Engineer: The target is the flagellar protein FliT from Cohnella: MNREQLLTEMLVLSKRVFELDFDRDEDLAELERIQQRQSDIRAIYDRLSSEDGQEPTQKLRDLAHEITGLETENVIRMQEFKSKLEQTRRDIQSAKRVKNVYENSYIQGFGYFIDSHK

The starting binder is an 89-residue minibinder: NNKKLLKKIFKKAAKLAAKIVKEGPYDEETVKIVEKFLKMVEKLEKIGEDGDFSYFTKEDILELQILVQLMLKHELKKEFFGDDFEENQ

Predicted structure:
């Protein structure tokens, strides 16, 4: 494969990442496979660039610009979903904490610590 | 399951981080990425000692995958744009 074909495949992979549903476990596994292929493509690209020594063409620069732009969006989408998961976990933990306070208040005056003092 | 997936992603992230560290010089973004990865290493080491699945979650898997994507993007930006990114406009 030549450098243009490698970056074209990289762009296709980035477009696939954009279409993933991060809530699905099989899509997280697919993301890992995509990331593995992106890493492999990068290694091949670096070897070809080292051998060639030529400045990137405008076509290669345009592909790289498009890839990095889409990857910025992909990272934002992943970060937003991670924040959603984190908020859900905090809500569950807050509900458990309220229940625990109620139960400990029922036993009040006990000197009992959720955090062991000994 | 999620434990096997996490291990695959961690190995990939570790290789990418090692390459980034080896290929200085570093900018602020590079330092932040590596620092976030090192904090995740500390968390994962505790999981290995305790066997406690409550230490790693879907959130942890996603955080490592975000770091992998950031490292891949960072290497591409550095190759083609140096410290100046054309997408600023």

Where does it sit?

Analyst: Its third helix lies along a mostly helical face of the target, from L28 and F81 at one end to Y45 and A64 at the other. Its first helix adds salt bridges to target E32 and D46. Every structure and outcome here is computed, with nothing measured in a lab.

Engineer: The first mutant changes the binder from L to F at position 76 and E to R at position 86. The leucine touches target I67 and T68, while the glutamate has no lasting contact. Does this undermine what the binder does well?

Analyst: Yes, predicted binding falls. The phenylalanine reaches target L7, A64 and I67 but leaves T68, and the arginine finds no steady partner. The ring may fit poorly, though neither substitution is tested alone.

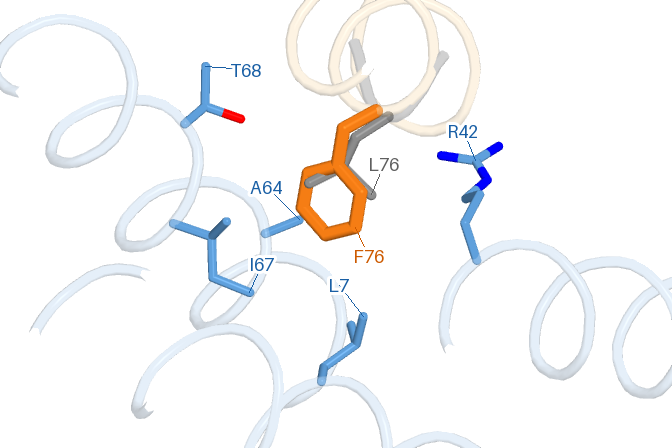
L to F at position 76 near target L7, A64, I67 and T68, with the old side chain gray, the new one orange and target residues blue. Only one of the repeated predictions is pictured each time, with dashes for its possible hydrogen bonds; the discussion ignores those that don't recur across predictions.

Engineer: Next come E to I at position 75 and F to V at position 80. The glutamate's backbone hydrogen-bonds to target R42, and the ring touches L7, Y45, P56, L60, R61 and A64. Is this favorable?

Analyst: Yes, it is predicted to be favorable, and this mutant becomes the parent sequence. The pose shifts, with the isoleucine against target R42 and the valine keeping Y45, P56, R61 and A64. A smaller side chain may let the helix settle better, but the credit belongs to the pair.

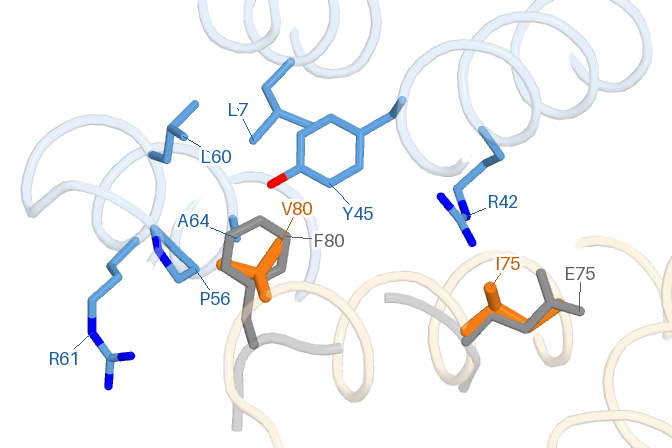
E to I at position 75 and F to V at position 80, with target R42, Y45, P56, R61 and A64.

Engineer: Should I prioritize V to L at position 68, where the valine rests against target Q35?

Analyst: No, predicted binding drops sharply. The leucine still meets Q35, while binder K12 loses target S39 and binder Q69 loses E71. Space may be tight, but the contacts hardly explain so large a fall.

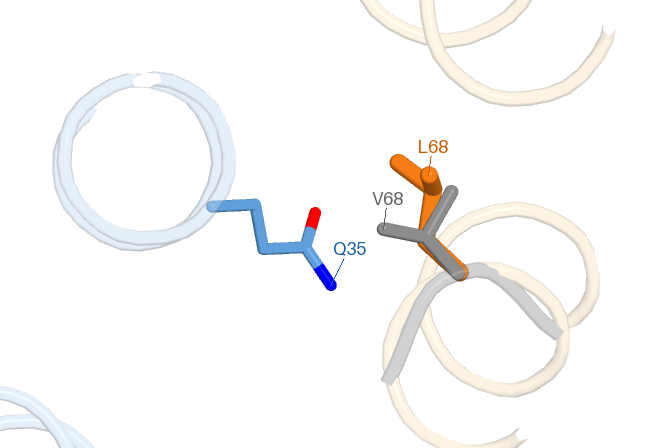
V to L at position 68 beside target Q35.

Engineer: Take L to F at position 70 with L to Q at position 76. The first leucine touches target V75, the second R42 and I67. True or false: these would cost binding.

Analyst: True, the predicted loss is large, and the binder cannot be placed reliably. A polar amide may suit that greasy patch badly, or the ring may be too bulky.

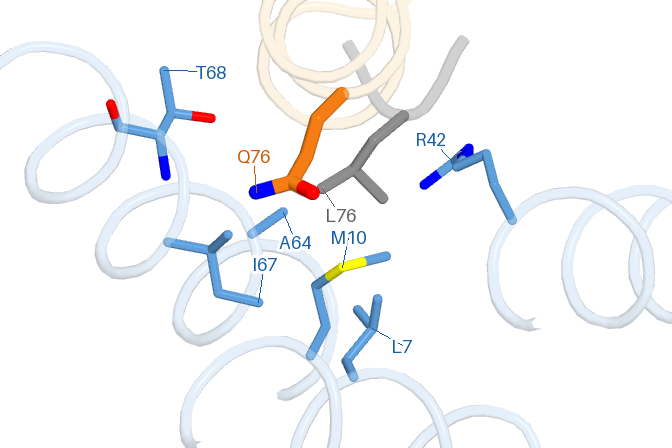
L to Q at position 76, with target M10, R42, I67 and T68.

Engineer: Consider E to L at position 79. The glutamate touches target Y45 and forms a salt bridge with R42, but lies near the negative D46. Does the substitution undermine the parent sequence?

Analyst: No, the prediction is that it builds on it, so this is the new parent sequence. The leucine lies against the same target residues, and binder L76 now reaches M10. Removing the repulsion and adding nonpolar contact probably outweigh the lost salt bridge.

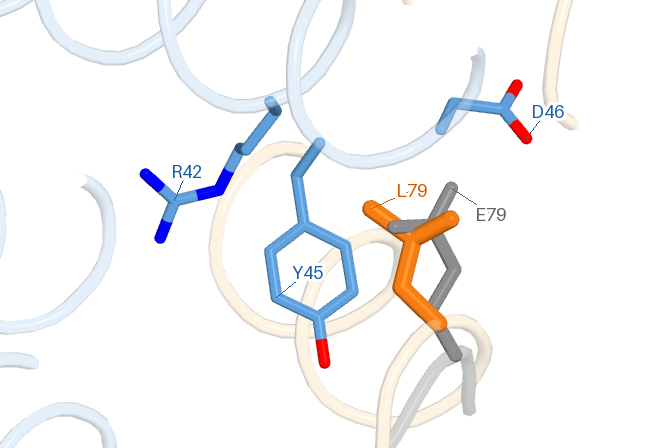
E to L at position 79 among target R42, Y45 and D46.

Engineer: What about V to R at position 68 with L to E at position 70? The old residues touch target Q35 and V75, respectively. Is that favorable?

Analyst: No, it is modelled as unfavorable, even though the arginine gains a salt bridge to target E32 and a hydrogen bond to Q36. The glutamate puts a charge against nonpolar V75, which may be costly, as may the extra bulk at position 68.

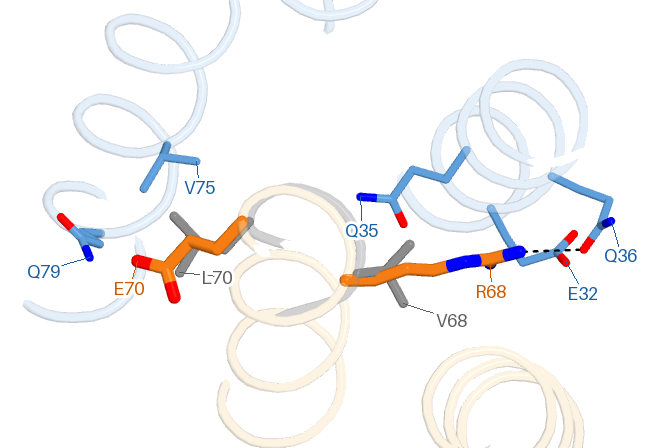
V to R at position 68 and L to E at position 70, with target E32, Q35, Q36 and V75.

Engineer: Should I prioritize L to V at position 62? The leucine sits against target L28, F81 and K82.

Analyst: There is no particular reason to, as predicted binding is about the same. The valine gives up K82 but keeps L28 and F81, and those hydrophobic contacts seem to suffice.

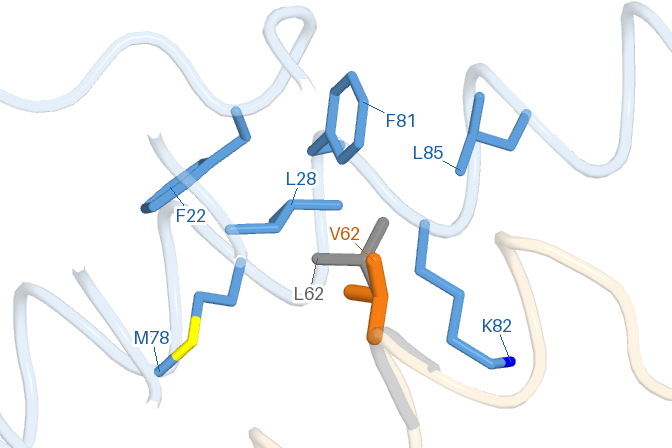
L to V at position 62, with target L28, F81 and K82.

Engineer: Now take E to F at position 63 and L to M at position 76. The glutamate forms a salt bridge with target K82, and the leucine touches M10, R42, I67 and T68. True or false: binding suffers.

Analyst: True, the model expects a loss. The ring touches K82 but cannot pair with its charge, and the methionine meets only target L7 and R42. Either substitution could be responsible.

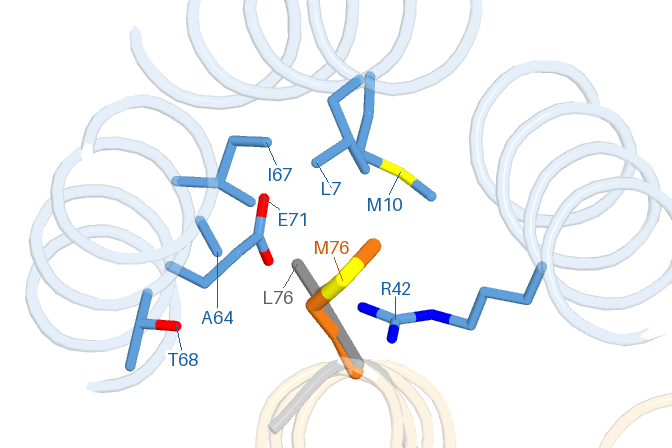
L to M at position 76, with target L7, M10, R42, I67 and T68.

Engineer: Does Q to L at position 65 undermine the interface? The glutamine touches target L31 and hydrogen-bonds to the backbone of L28, while its own backbone bonds to Q35.

Analyst: No, it keeps pace in the prediction. The leucine loses the bond to L28, keeps the other contacts and adds target E32. Nonpolar contact may offset the missing bond.

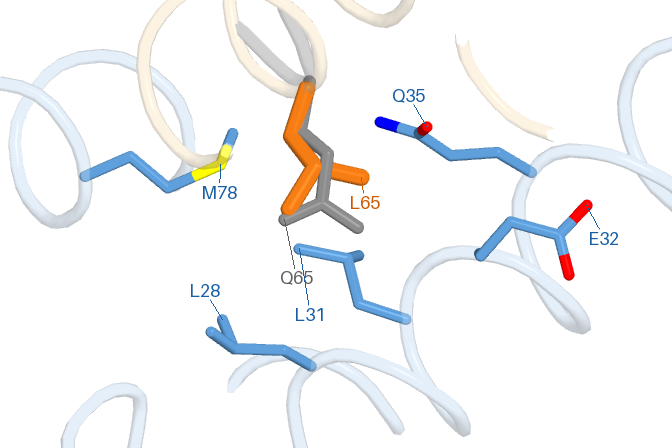
Q to L at position 65, with target L28, L31, E32 and Q35.

Engineer: Is L to I at position 62 favorable? The parent sequence still has leucine there, against target L28, F81 and K82.

Analyst: It is predicted to be neutral. The isoleucine trades target L28 for M78. Together with the valine result, this suggests a patch that accepts aliphatic side chains of different shapes.

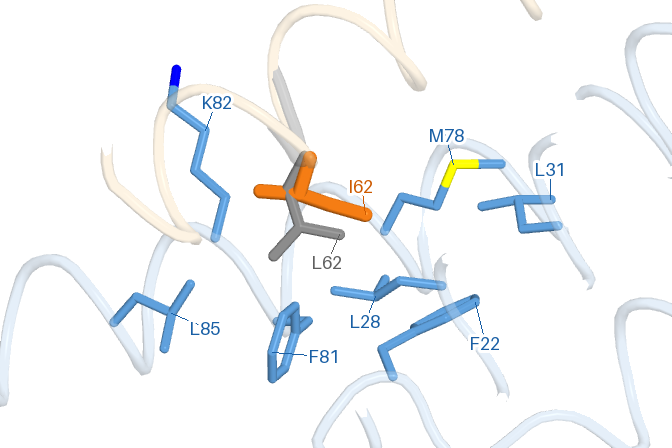
L to I at position 62, with target L28, M78, F81 and K82.

Engineer: Should I prioritize E to R at position 59 with L to M at position 76? The glutamate touches target L85 and E86 and forms a salt bridge with R89. The leucine contacts M10, R42, I67 and T68.

Analyst: No, computed binding falls steeply and the pose moves. The arginine pairs with target E86 but sits near the positive K82 and R89, while the methionine only grazes L7 and M10. Repulsion and looser packing may both contribute.

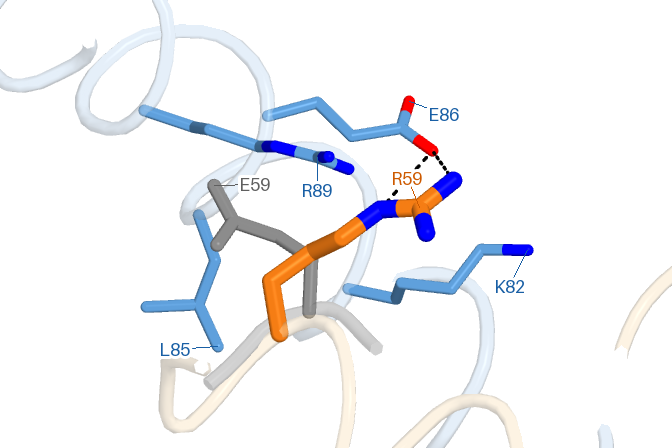
E to R at position 59, with the old binder overlaid on the new pose, near target K82, L85, E86 and R89.

Engineer: At position 72, the binder's leucine touches target Q35, Q38, S39 and R42, with a backbone bond to R42. True or false: L to Q there would cost binding.

Analyst: False, binding is predicted to hold. The glutamine adds hydrogen bonds to R42 and the backbone of S39. On this polar stretch, they plausibly make up for lost packing.

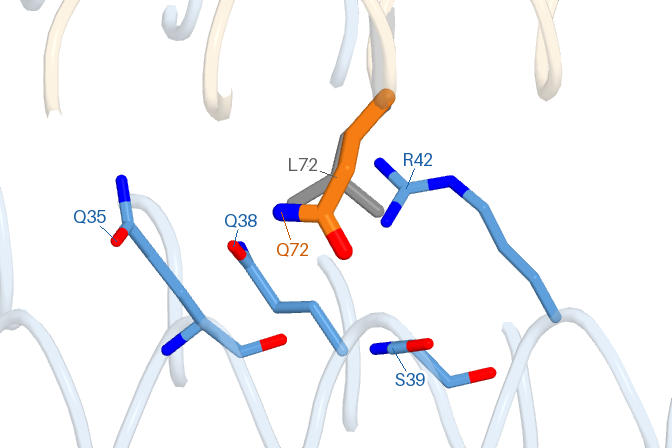
L to Q at position 72, with target Q35, Q38, S39 and R42.

Engineer: Does L to I at position 72, replacing that same leucine, undermine the parent sequence?

Analyst: No, its predicted binding keeps pace. The isoleucine touches only target Q38, and binder Q69 gains hydrogen bonds to Q35 and Q38. The leucine's particular contacts appear dispensable.

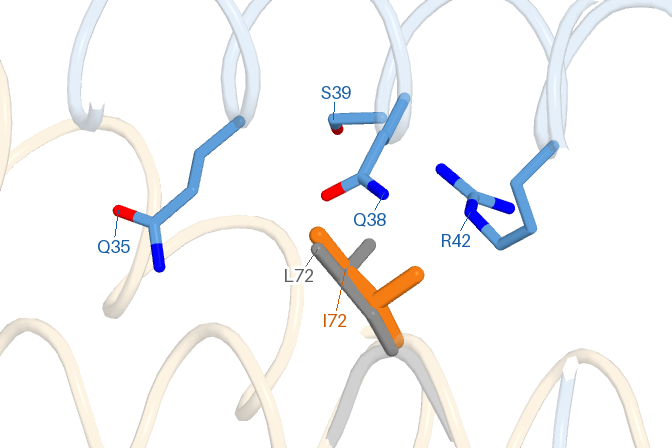
L to I at position 72, with target Q35, Q38, S39 and R42.

Engineer: Next are I to F at position 66 and F to R at position 85. The isoleucine touches target M78 and Q79, while the phenylalanine sits in a loop without a steady target partner. Is this favorable?

Analyst: No, it is strongly unfavorable in the model. The new ring also reaches target V75, but the pose shifts and binder L5 loses L28 and A29. The arginine makes no lasting contact. The ring may push the binder aside, although an indirect effect from the loop is possible.

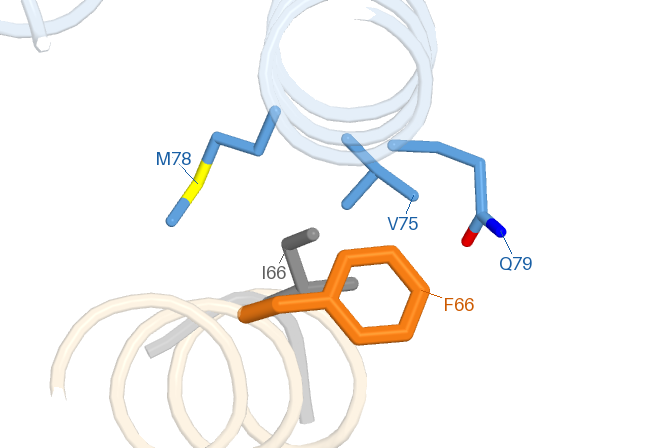
I to F at position 66, with the old binder overlaid on the new pose, near target V75, M78 and Q79.

Engineer: Should I prioritize E to W at position 59, giving up the glutamate that touches target L85 and E86 and pairs with R89?

Analyst: Not especially, since predicted binding is roughly unchanged. The pose shifts, the tryptophan lies against target K82, L85, E86 and R89, and binder D60 takes over the salt bridge to R89. That handover may explain the tolerance.

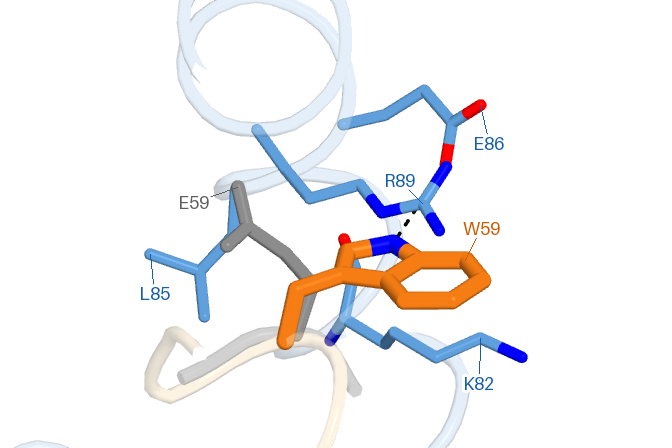
E to W at position 59, with the old binder overlaid on the new pose, near target K82, L85, E86 and R89.

Engineer: True or false: L to P at position 76 would cost binding. That leucine touches target M10, R42, I67 and T68.

Analyst: True, and the predicted loss is large. The proline holds no steady contact, the pose shifts, and binder V80 and F81 lose target P56 and R61, respectively. Proline lacks the backbone NH that a helix needs, so it probably distorts this one as well as vacating the patch.

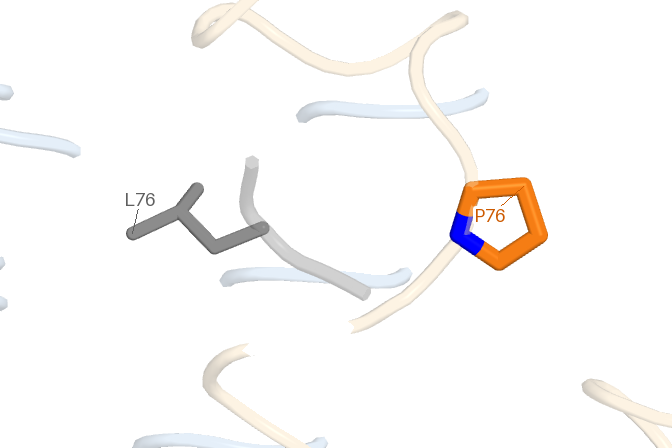
L to P at position 76, with the old binder overlaid on the new pose and no target residue close enough to draw.

Engineer: Which design comes out best?

Analyst: The one with E to I at position 75, E to L at position 79 and F to V at position 80. Its modelled interface is confident, and it is predicted to bind better than the start.

Its sequence is: NNKKLLKKIFKKAAKLAAKIVKEGPYDEETVKIVEKFLKMVEKLEKIGEDGDFSYFTKEDILELQILVQLMLKHILKKLVFGDDFEENQ

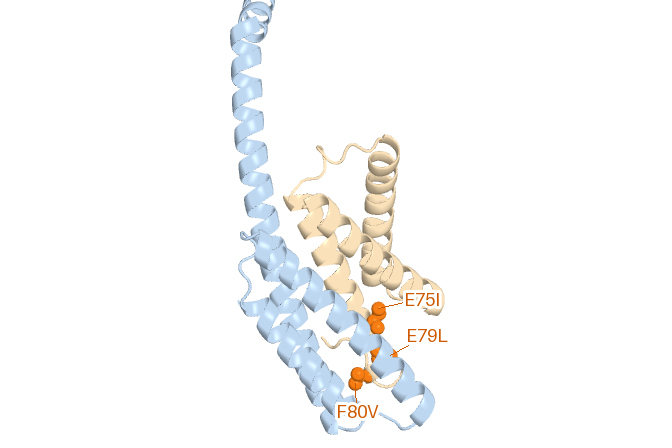
The whole final complex, with the target pale blue, the binder pale orange and side chains that differ from the start as orange spheres.

Engineer: So what does this target want from a binder?

Analyst: The predictions favor a helix with aliphatic side chains facing target R42, Y45 and A64: leucine at binder position 79, and isoleucine at 75 together with valine at 80. They favor keeping leucine at 76, against target M10 and I67. Every mutant replacing it fares worse, though only proline is tried alone.

Further along, they favor small valine at 68 and, less certainly because those substitutions come in pairs, isoleucine at 66, leucine at 70 and glutamate at 63 facing target K82. Position 62 accepts leucine, valine or isoleucine, 65 and 72 accept glutamine or leucine, and 59 accepts glutamate or tryptophan.

They argue against proline in this helix, extra bulk at 68 and an acid at 79 beside target D46. More tentatively, they argue against rings at 66, 70 or 76, and a positive charge at 59 near target K82 and R89.